Nanobody replacements against an archaeal MJ1316 domain

The target is an archaeal MJ1316 RNA cyclic group end recognition domain-containing protein, possibly just one domain of it.

Target sequence: MARSAREVLNALRWRNGFGLARAEIWVSDRTRPGAMRVVPGAEVTELGRRYFSTAHARIPYYKILRILYAAEVLFERKTPGR

Starting nanobody, numbered sequentially like the target: EVQLVESGGGVVQPGGSLRLSCVASRIDVSEDDMAWYRQTPGNQRDWLATIEDDGDLTYADSVKGRFTVSRDNAKNTVYLQMNSLRPEDTALYYCRDERYDYWGQGTLVTVSS

Structure prediction before any mutation:
Amino acid sequence: MARSAREVLNALRWRNGFGLARAEIWVSDRTRPGAMRVVPGAEVTELGRRYFSTAHARIPYYKILRILYAAEVLFERKTPGR
Amino acid sequence: EVQLVESGGGVVQPGGSLRLSCVASRIDVSEDDMAWYRQTPGNQRDWLATIEDDGDLTYADSVKGRFTVSRDNAKNTVYLQMNSLRPEDTALYYCRDERYDYWGQGTLVTVSS
């Protein structure tokens, strides 16, 4: 089974040899060019049940389009049927 | 076209109260997570409170216990009740639809002696 965005972020935060601070989290945002923005993993302050937080925002996991770590795509949202 | 229109801002003394309203058109506030943010000059918008589509409520630590978010589905309106206001609550307050990233124009709250 593919891991959810939340599961990937938690793995990066808690597993040895990884660091959430070095991740890039791509989030949908219709107010931005390309309808997305990048949240650096270093800005994440809390991984909640339905949302993750930064100092300034609370972002639902369903907004996450991709998670990159060390140039590797660890999560990518596909069409709704997958 | 979707619109979110905030109102209810104004000038109030420290310790006072205000209720902000966010009237939505062409979206249904009961179906989306709706949130309040605020912004001071030179800073980015800061999240304050969310009412989720299932009615679950969450608050930033800075306003917990003083602010209450609610909605009236029949009026398609989201509210922010602000009590025990402090000068640091002075800001432009925005309503946001979290699903579609619509923002209102903002309503100004000034807390001063």

All structures and effects on binding here are computed predictions, and none has been measured.

The first mutant changes nanobody glutamate 98 to glutamine in CDR3, where the glutamate's backbone hydrogen bonds to target Lys63. The replacement is expected to help and becomes the incumbent, the best design so far. Gln98 keeps that bond and adds one to the backbone of target Arg58, probably because an amide can donate a hydrogen bond where a carboxylate cannot.

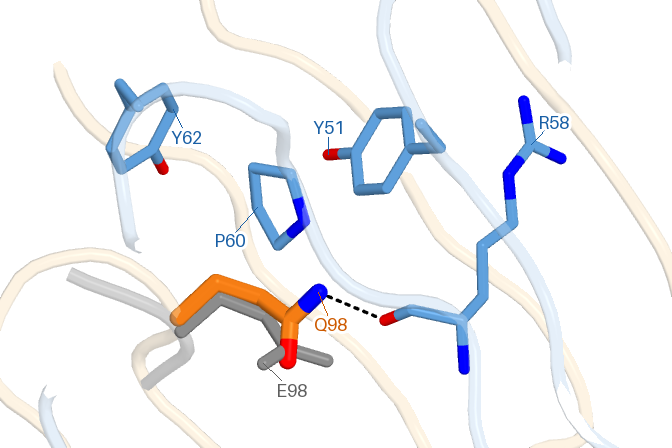
Glutamate 98 to glutamine near target Arg58, Pro60 and Tyr62, with the old side chain gray, the new one orange and target residues blue. Each close-up shows one of several predicted models, with close polar atoms joined by dashes; the description keeps to bonds found in a majority of the models.

Next come glutamate 52 to phenylalanine and aspartate 56 to serine in CDR2, with glutamine 98 to leucine and arginine 99 to glutamine in CDR3. The acids form salt bridges with target Arg50 and Arg49 respectively, Gln98 makes the bonds just described, and Arg99 rests against target Tyr62. Computed binding drops sharply, and the complex has no reliable arrangement. Removing both acids and the amide plausibly costs too much polar pairing.

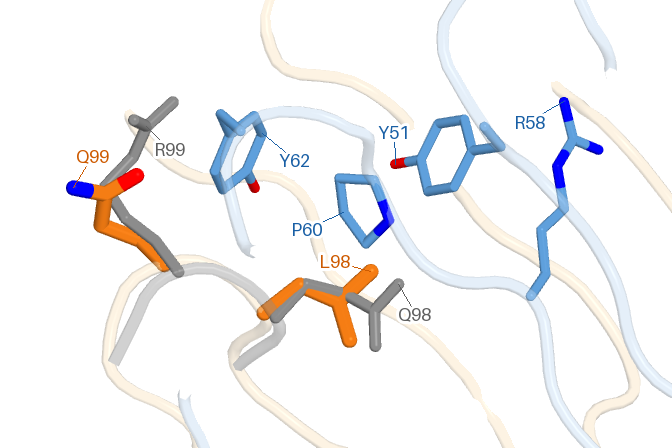
Glutamine 98 to leucine and arginine 99 to glutamine, overlaid on the earlier pose near target Arg58, Pro60 and Tyr62.

Glutamate 52 to tryptophan is paired with aspartate 101 to lysine. Glu52 bridges to target Arg50 and lies against Tyr51. Asp101, in CDR3, bridges to target Lys63, touches Arg30 and hydrogen bonds to its backbone, despite the like charge of nearby Asp29. The calculation strongly disfavors the pair and cannot place the nanobody with confidence. Neither new residue can form the old salt bridge, and lysine may repel Lys63.

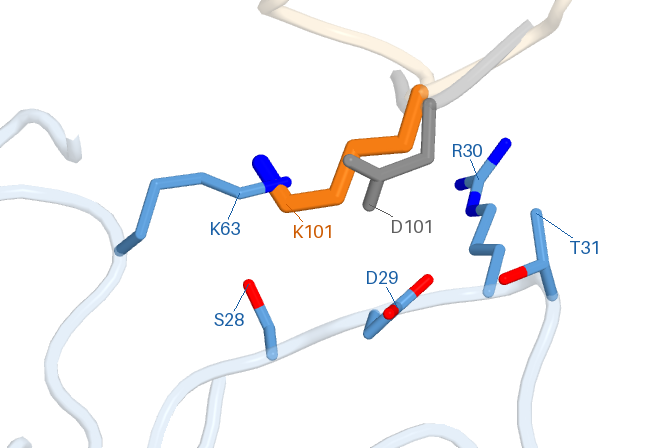
Aspartate 101 to lysine, overlaid on the earlier pose near target Asp29, Arg30 and Lys63.

Another mutant stays within CDR2, with aspartate 53 to asparagine and threonine 58 to tryptophan. Asp53 pairs with target Arg50, while Thr58 hydrogen bonds to target Arg58 and sits against it. This is expected to be a much weaker binder, with no dependable pose. The lost charge and the added bulk are both suspects.

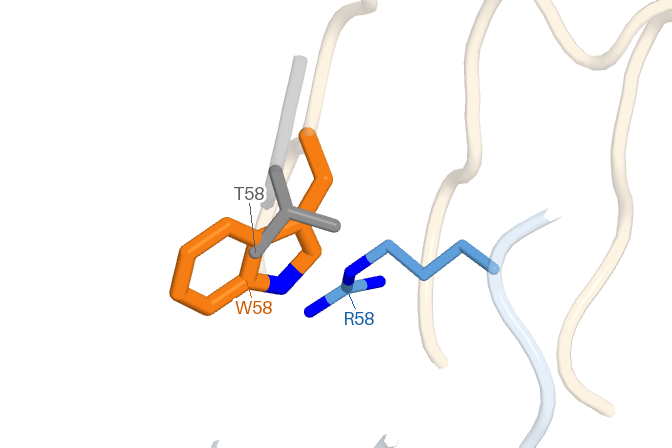
Threonine 58 to tryptophan beside target Arg58.

Threonine 58 to tryptophan is then tried alone, at that same contact with target Arg58. It is predicted to destabilize the complex, and the pose is again uncertain. A large ring probably suits this spot less than a small hydroxyl side chain. The setback is milder than before, suggesting that Asn53 added a cost there.

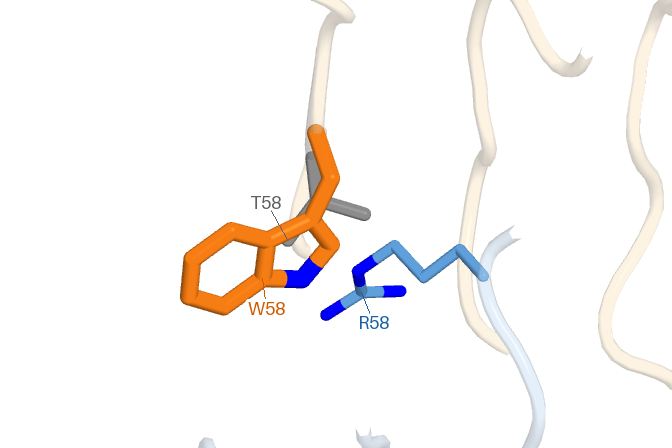
Threonine 58 to tryptophan as a single replacement, with target Arg58.

Aspartate 53 to asparagine returns alongside aspartate 101 to glutamate, altering the partners of target Arg50 and of Arg30 and Lys63. The combination is expected to hurt badly, and no convincing complex emerges. Glutamate retains the charge, so its extra length may be a problem, though Asn53 could also be responsible.

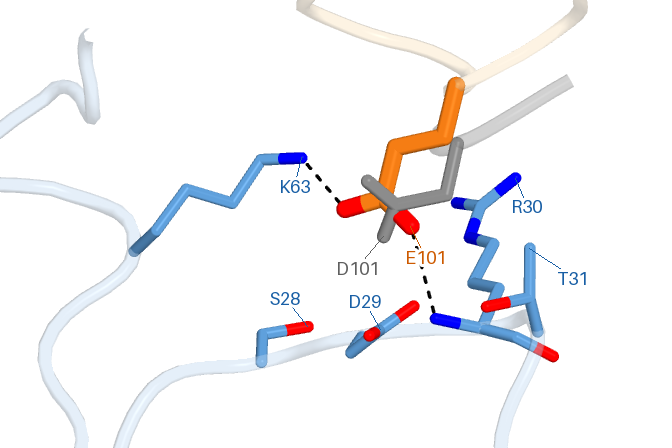
Aspartate 101 to glutamate near target Asp29, Arg30 and Lys63.

Aspartate 54 to serine, in CDR2, comes with aspartate 101 to threonine. The original acids bridge to target Arg50 and Lys63 respectively. Computed binding falls a long way, leaving the binding mode unresolved. Hydroxyls can hydrogen bond, but presumably cannot make up for the charge lost at these sites.

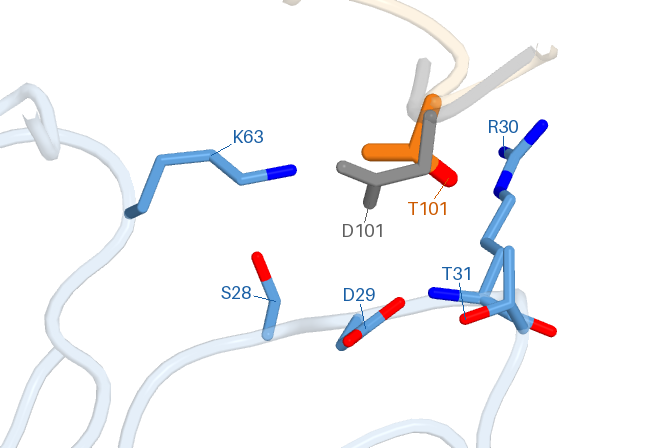
Aspartate 101 to threonine, overlaid on the earlier pose near target Asp29, Arg30 and Lys63.

The next replacements are aspartate 33 to phenylalanine in CDR1 and tyrosine 102 to phenylalanine in CDR3. Asp33 hydrogen bonds to target Tyr51 and Tyr62, whereas Tyr102 only grazes target Arg30. The mutant is disfavored by the calculation and lacks a trustworthy pose. Position 33 is the likelier cause, since phenylalanine cannot take over those hydrogen bonds.

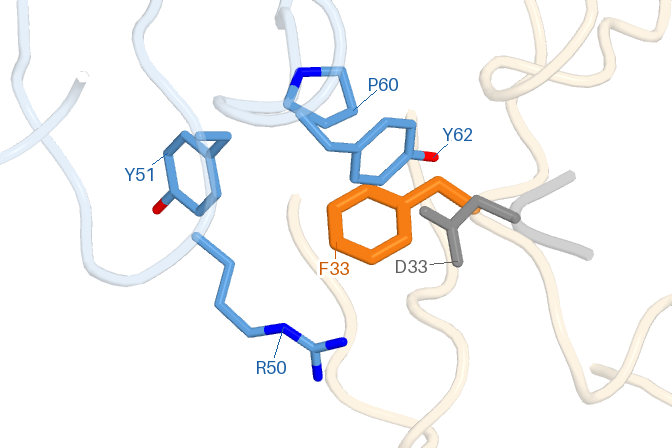
Aspartate 33 to phenylalanine near target Arg50, Tyr51 and Tyr62.

Glutamate 52 to aspartate is combined with arginine 96 to tyrosine in CDR3. Glu52 contacts target Arg50 and Tyr51, and Arg96 sits close to the similarly charged target Lys63. Computed binding goes up, making this the new incumbent. Asp52 keeps the salt bridge and now nestles against Arg50 instead of Tyr51, while Tyr96 just brushes Lys63. A closer fit, relief of repulsion or both could explain the gain.

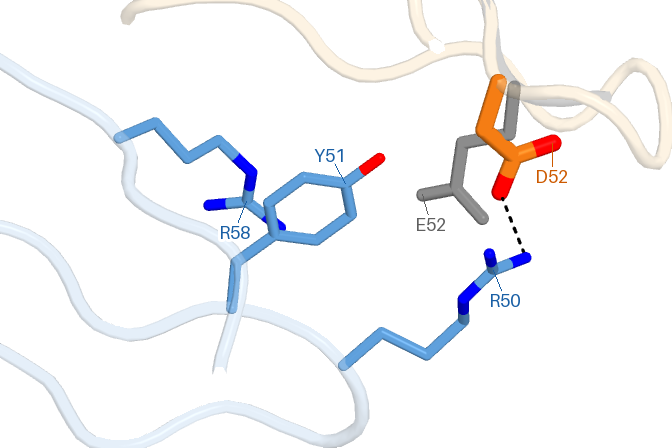
Glutamate 52 to aspartate near target Arg50, Tyr51 and Arg58.

On that background, CDR3 receives arginine 99 to valine and aspartate 101 to tyrosine. Arg99 lightly touches target Tyr62 and Lys63, while Asp101 lies against target Asp29 and Arg30 and bridges to Lys63. The pair is predicted to destabilize the complex severely, with no clear placement. Losing the well-connected acid seems the more likely reason.

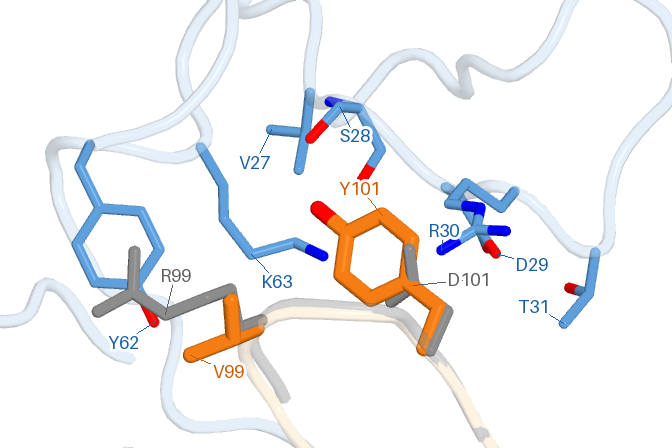
Arginine 99 to valine and aspartate 101 to tyrosine, overlaid on the earlier pose near target Arg30, Tyr62 and Lys63.

Aspartate 33 to histidine is tested with threonine 58 to aspartate. Asp33 bonds to target Tyr51 and Tyr62, and Thr58 now simply leans on target Arg58. The expected result is a far weaker binder, whose position is uncertain. An acid beside arginine looks attractive on paper, but either it fits poorly or any benefit is outweighed by the loss of Asp33.

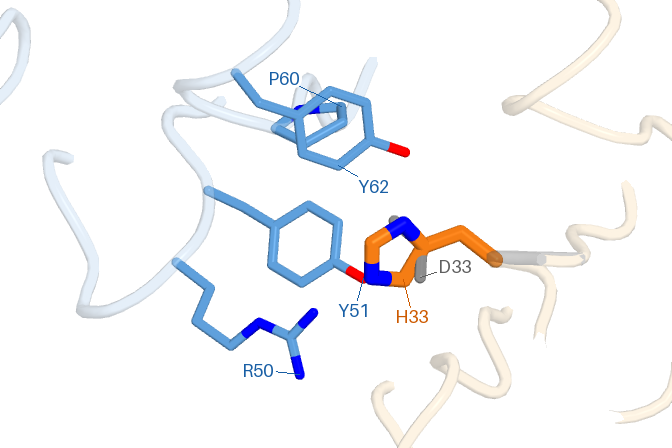
Aspartate 33 to histidine, overlaid on the earlier pose near target Tyr51, Pro60 and Tyr62.

Aspartate 33 to methionine and aspartate 54 to glutamine then alter the partners of the same target tyrosines and of target Arg50. These are expected to hurt a great deal, and the prediction settles on no credible pose. Both new side chains are longer and neutral, probably poor substitutes for compact carboxylates here.

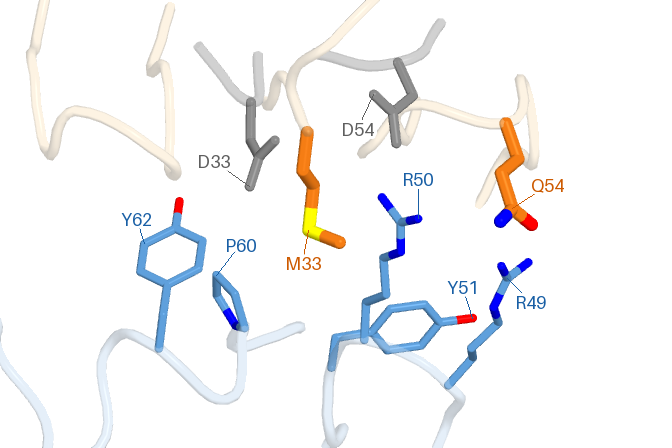
Aspartate 33 to methionine and aspartate 54 to glutamine near target Arg50, Tyr51 and Tyr62.

The following mutant has glutamate 31 to arginine in CDR1 and threonine 58 to serine. Glu31 has no lasting contact with the target, and Thr58 rests on target Arg58. The calculation favors this mutant, which takes over as incumbent. Ser58 hydrogen bonds to Arg58, Arg31 finds no regular partner, and nanobody Tyr102 loses a hydrogen bond to target Arg30. Dropping the methyl group may let the hydroxyl orient better, although an indirect contribution from Arg31 is possible.

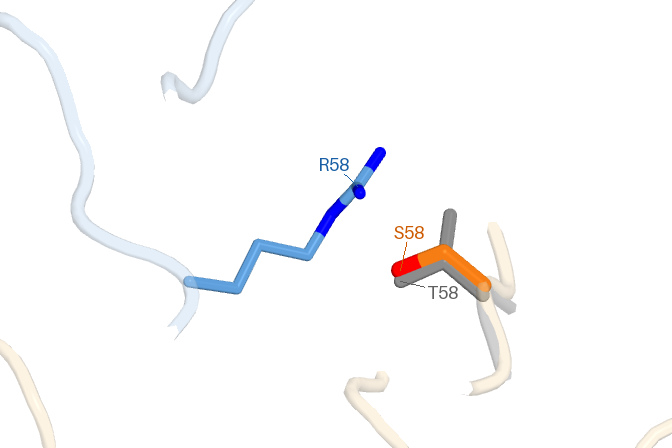
Threonine 58 to serine beside target Arg58.

Then come aspartate 28 to threonine and aspartate 32 to asparagine in CDR1, plus aspartate 53 to glycine and arginine 99 to methionine. The CDR1 acids make no consistent target contact, Asp53 bridges to target Arg50, and Arg99 skims target Tyr62 and Lys63. Together they are predicted to stabilize the complex, and all are carried into the new incumbent. Met99 keeps the light contacts, the other new residues have no stable partners, and nanobody Asp33 loses its bond to target Tyr51. The contacts do not explain the gain, but the salt bridge at 53 is evidently dispensable in this setting.

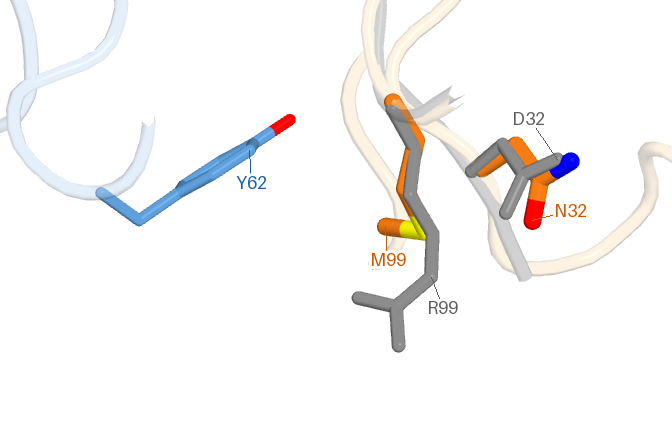
Arginine 99 to methionine and aspartate 32 to asparagine, with target Tyr62.

Aspartate 52 to glutamate is paired with tyrosine 100 to arginine in CDR3. Asp52 bridges to target Arg50, and Tyr100 makes glancing contact with target Arg30. Computed binding goes down steeply. Glu52 keeps the bridge and reaches Tyr51, and Arg100 still grazes Arg30. Nanobody Asp33 regains its bond to target Tyr51 but no longer lies against Tyr62. These shifts hardly account for so large a loss, though putting arginine near Arg30 may contribute.

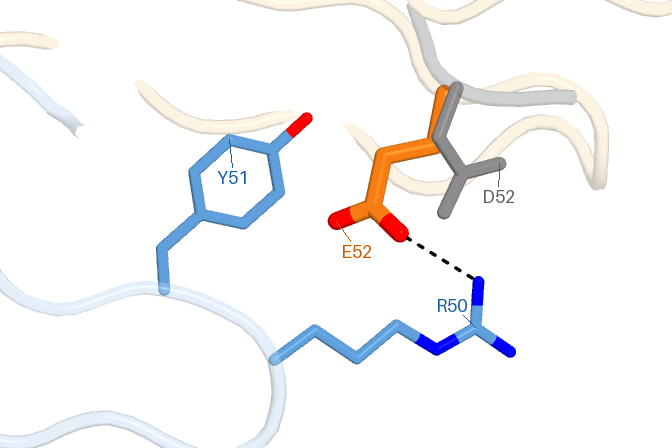
Aspartate 52 to glutamate beside target Arg50 and Tyr51.

Glutamine 98 to glutamate comes next, with methionine 99 to leucine. Gln98 bonds to the backbone of target Arg58, rests on Pro60 and bonds through its own backbone to Lys63. Met99 brushes target Tyr62 and Lys63. This is expected to be a weaker binder. Glu98 gains a salt bridge to Lys63 but loses the Arg58 bond, while Leu99 lightly touches Arg30 and Tyr62. Taken with the first mutant, this suggests that the amide's hydrogen bond is worth more than the charge pair.

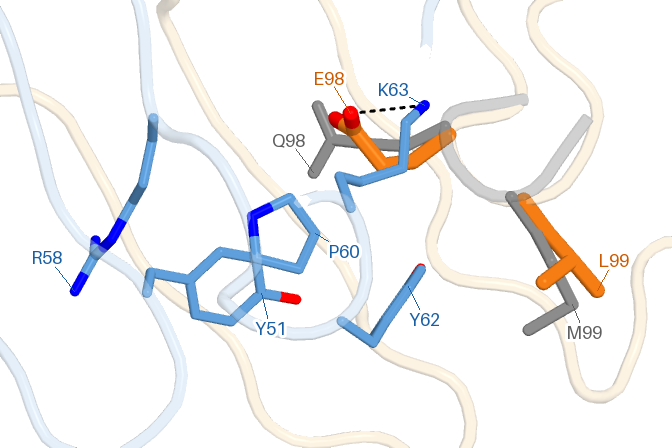
Glutamine 98 to glutamate and methionine 99 to leucine near target Arg58, Pro60, Tyr62 and Lys63.

Aspartate 52 to tyrosine is a single replacement at the salt bridge with target Arg50. It is expected to hurt. The ring lies against Arg50, but the bridge is gone, as is the bond from nanobody Gln98 to the target Arg58 backbone. Surface contact apparently does not substitute for an acid here.

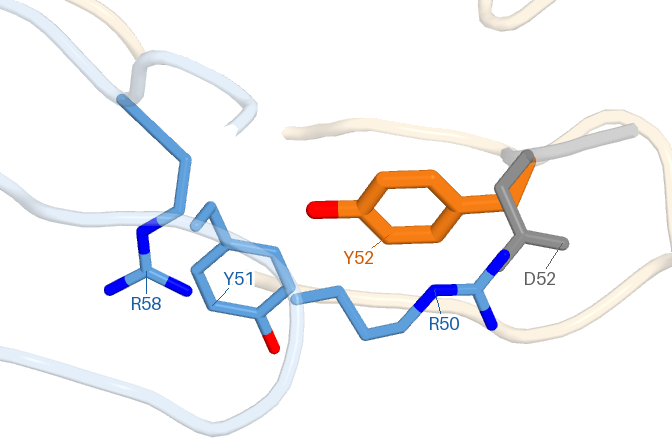
Aspartate 52 to tyrosine near target Arg50, Tyr51 and Arg58.

Aspartate 33 to valine is combined with aspartate 101 to tryptophan. Asp33 bonds to and rests against target Tyr62, and Asp101 engages target Asp29, Arg30 and Lys63. The calculation heavily disfavors the mutant and yields no firm pose. Hydrophobic side chains presumably leave the polar partners at both sites unsatisfied.

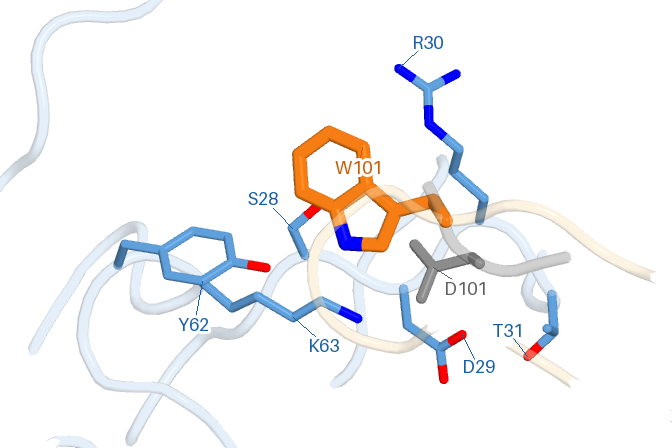
Aspartate 101 to tryptophan near target Asp29, Arg30, Tyr62 and Lys63.

Aspartate 33 to serine, serine 58 to histidine, tyrosine 96 to histidine and aspartate 101 to glutamine are made together. The old residues respectively bond to target Tyr62, bond to Arg58, graze Lys63, and engage Arg30 and Lys63. Computed binding is far lower, and the nanobody's placement is unreliable. Polarity alone seems insufficient, though no one replacement can be blamed.

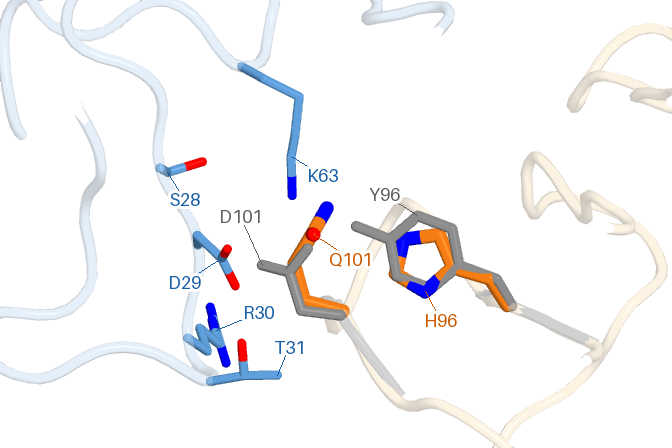
Aspartate 101 to glutamine and tyrosine 96 to histidine, overlaid on the earlier pose near target Asp29, Arg30 and Lys63.

The best design overall is therefore the incumbent carrying Thr28, Arg31, Asn32, Asp52, Gly53, Ser58, Tyr96, Gln98 and Met99. It is expected to be a much stronger binder than the start, and its interface is predicted with confidence.

Final sequence: EVQLVESGGGVVQPGGSLRLSCVASRITVSRNDMAWYRQTPGNQRDWLATIDGDGDLSYADSVKGRFTVSRDNAKNTVYLQMNSLRPEDTALYYCYDQMYDYWGQGTLVTVSS

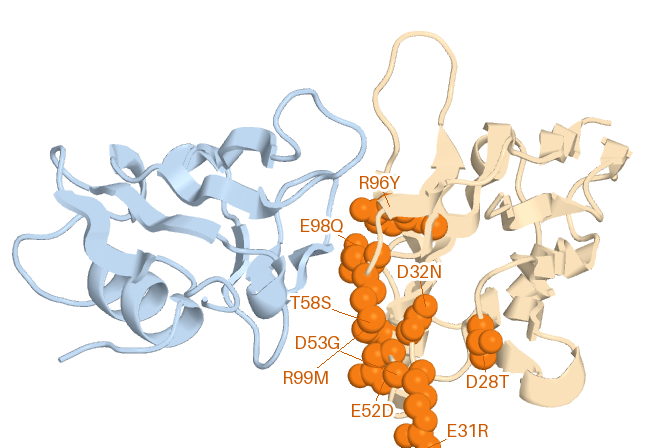
The final complex, with the target pale blue, the nanobody pale orange and side chains that differ from the start as orange spheres.

For this target, the predictions favor compact polar side chains at the main loop contacts. In CDR2, that means an acid at 52 for target Arg50 and a small hydroxyl at 58 for target Arg58. In CDR3, it means glutamine at 98, bonding to the target Arg58 backbone and resting on Pro60, and aspartate at 101 for target Arg30 and Lys63. In CDR1, Asp33 serves target Tyr62. Every mutant altering 33, 54 or 101 is disfavored, although each has other replacements too, and Asp54 is not among the final design's main contacts.

The framework also carries part of the modelled interface, though it is never varied. Nanobody Trp47 pairs backbone to backbone with target His56 and lies against Ala57 and Arg58. Nanobody Gln44 and Asp46 also contact His56, and Tyr37 touches Ala57.

The predictions argue against aromatic rings in place of the acid at 52 or the hydroxyl at 58, and more tentatively against positive charge at 96, 100 or 101, near target Lys63 and Arg30. Extra acids are not automatically favored either, since Gly53 is tolerated and neutral Gln98 is preferred even when glutamate can form a salt bridge.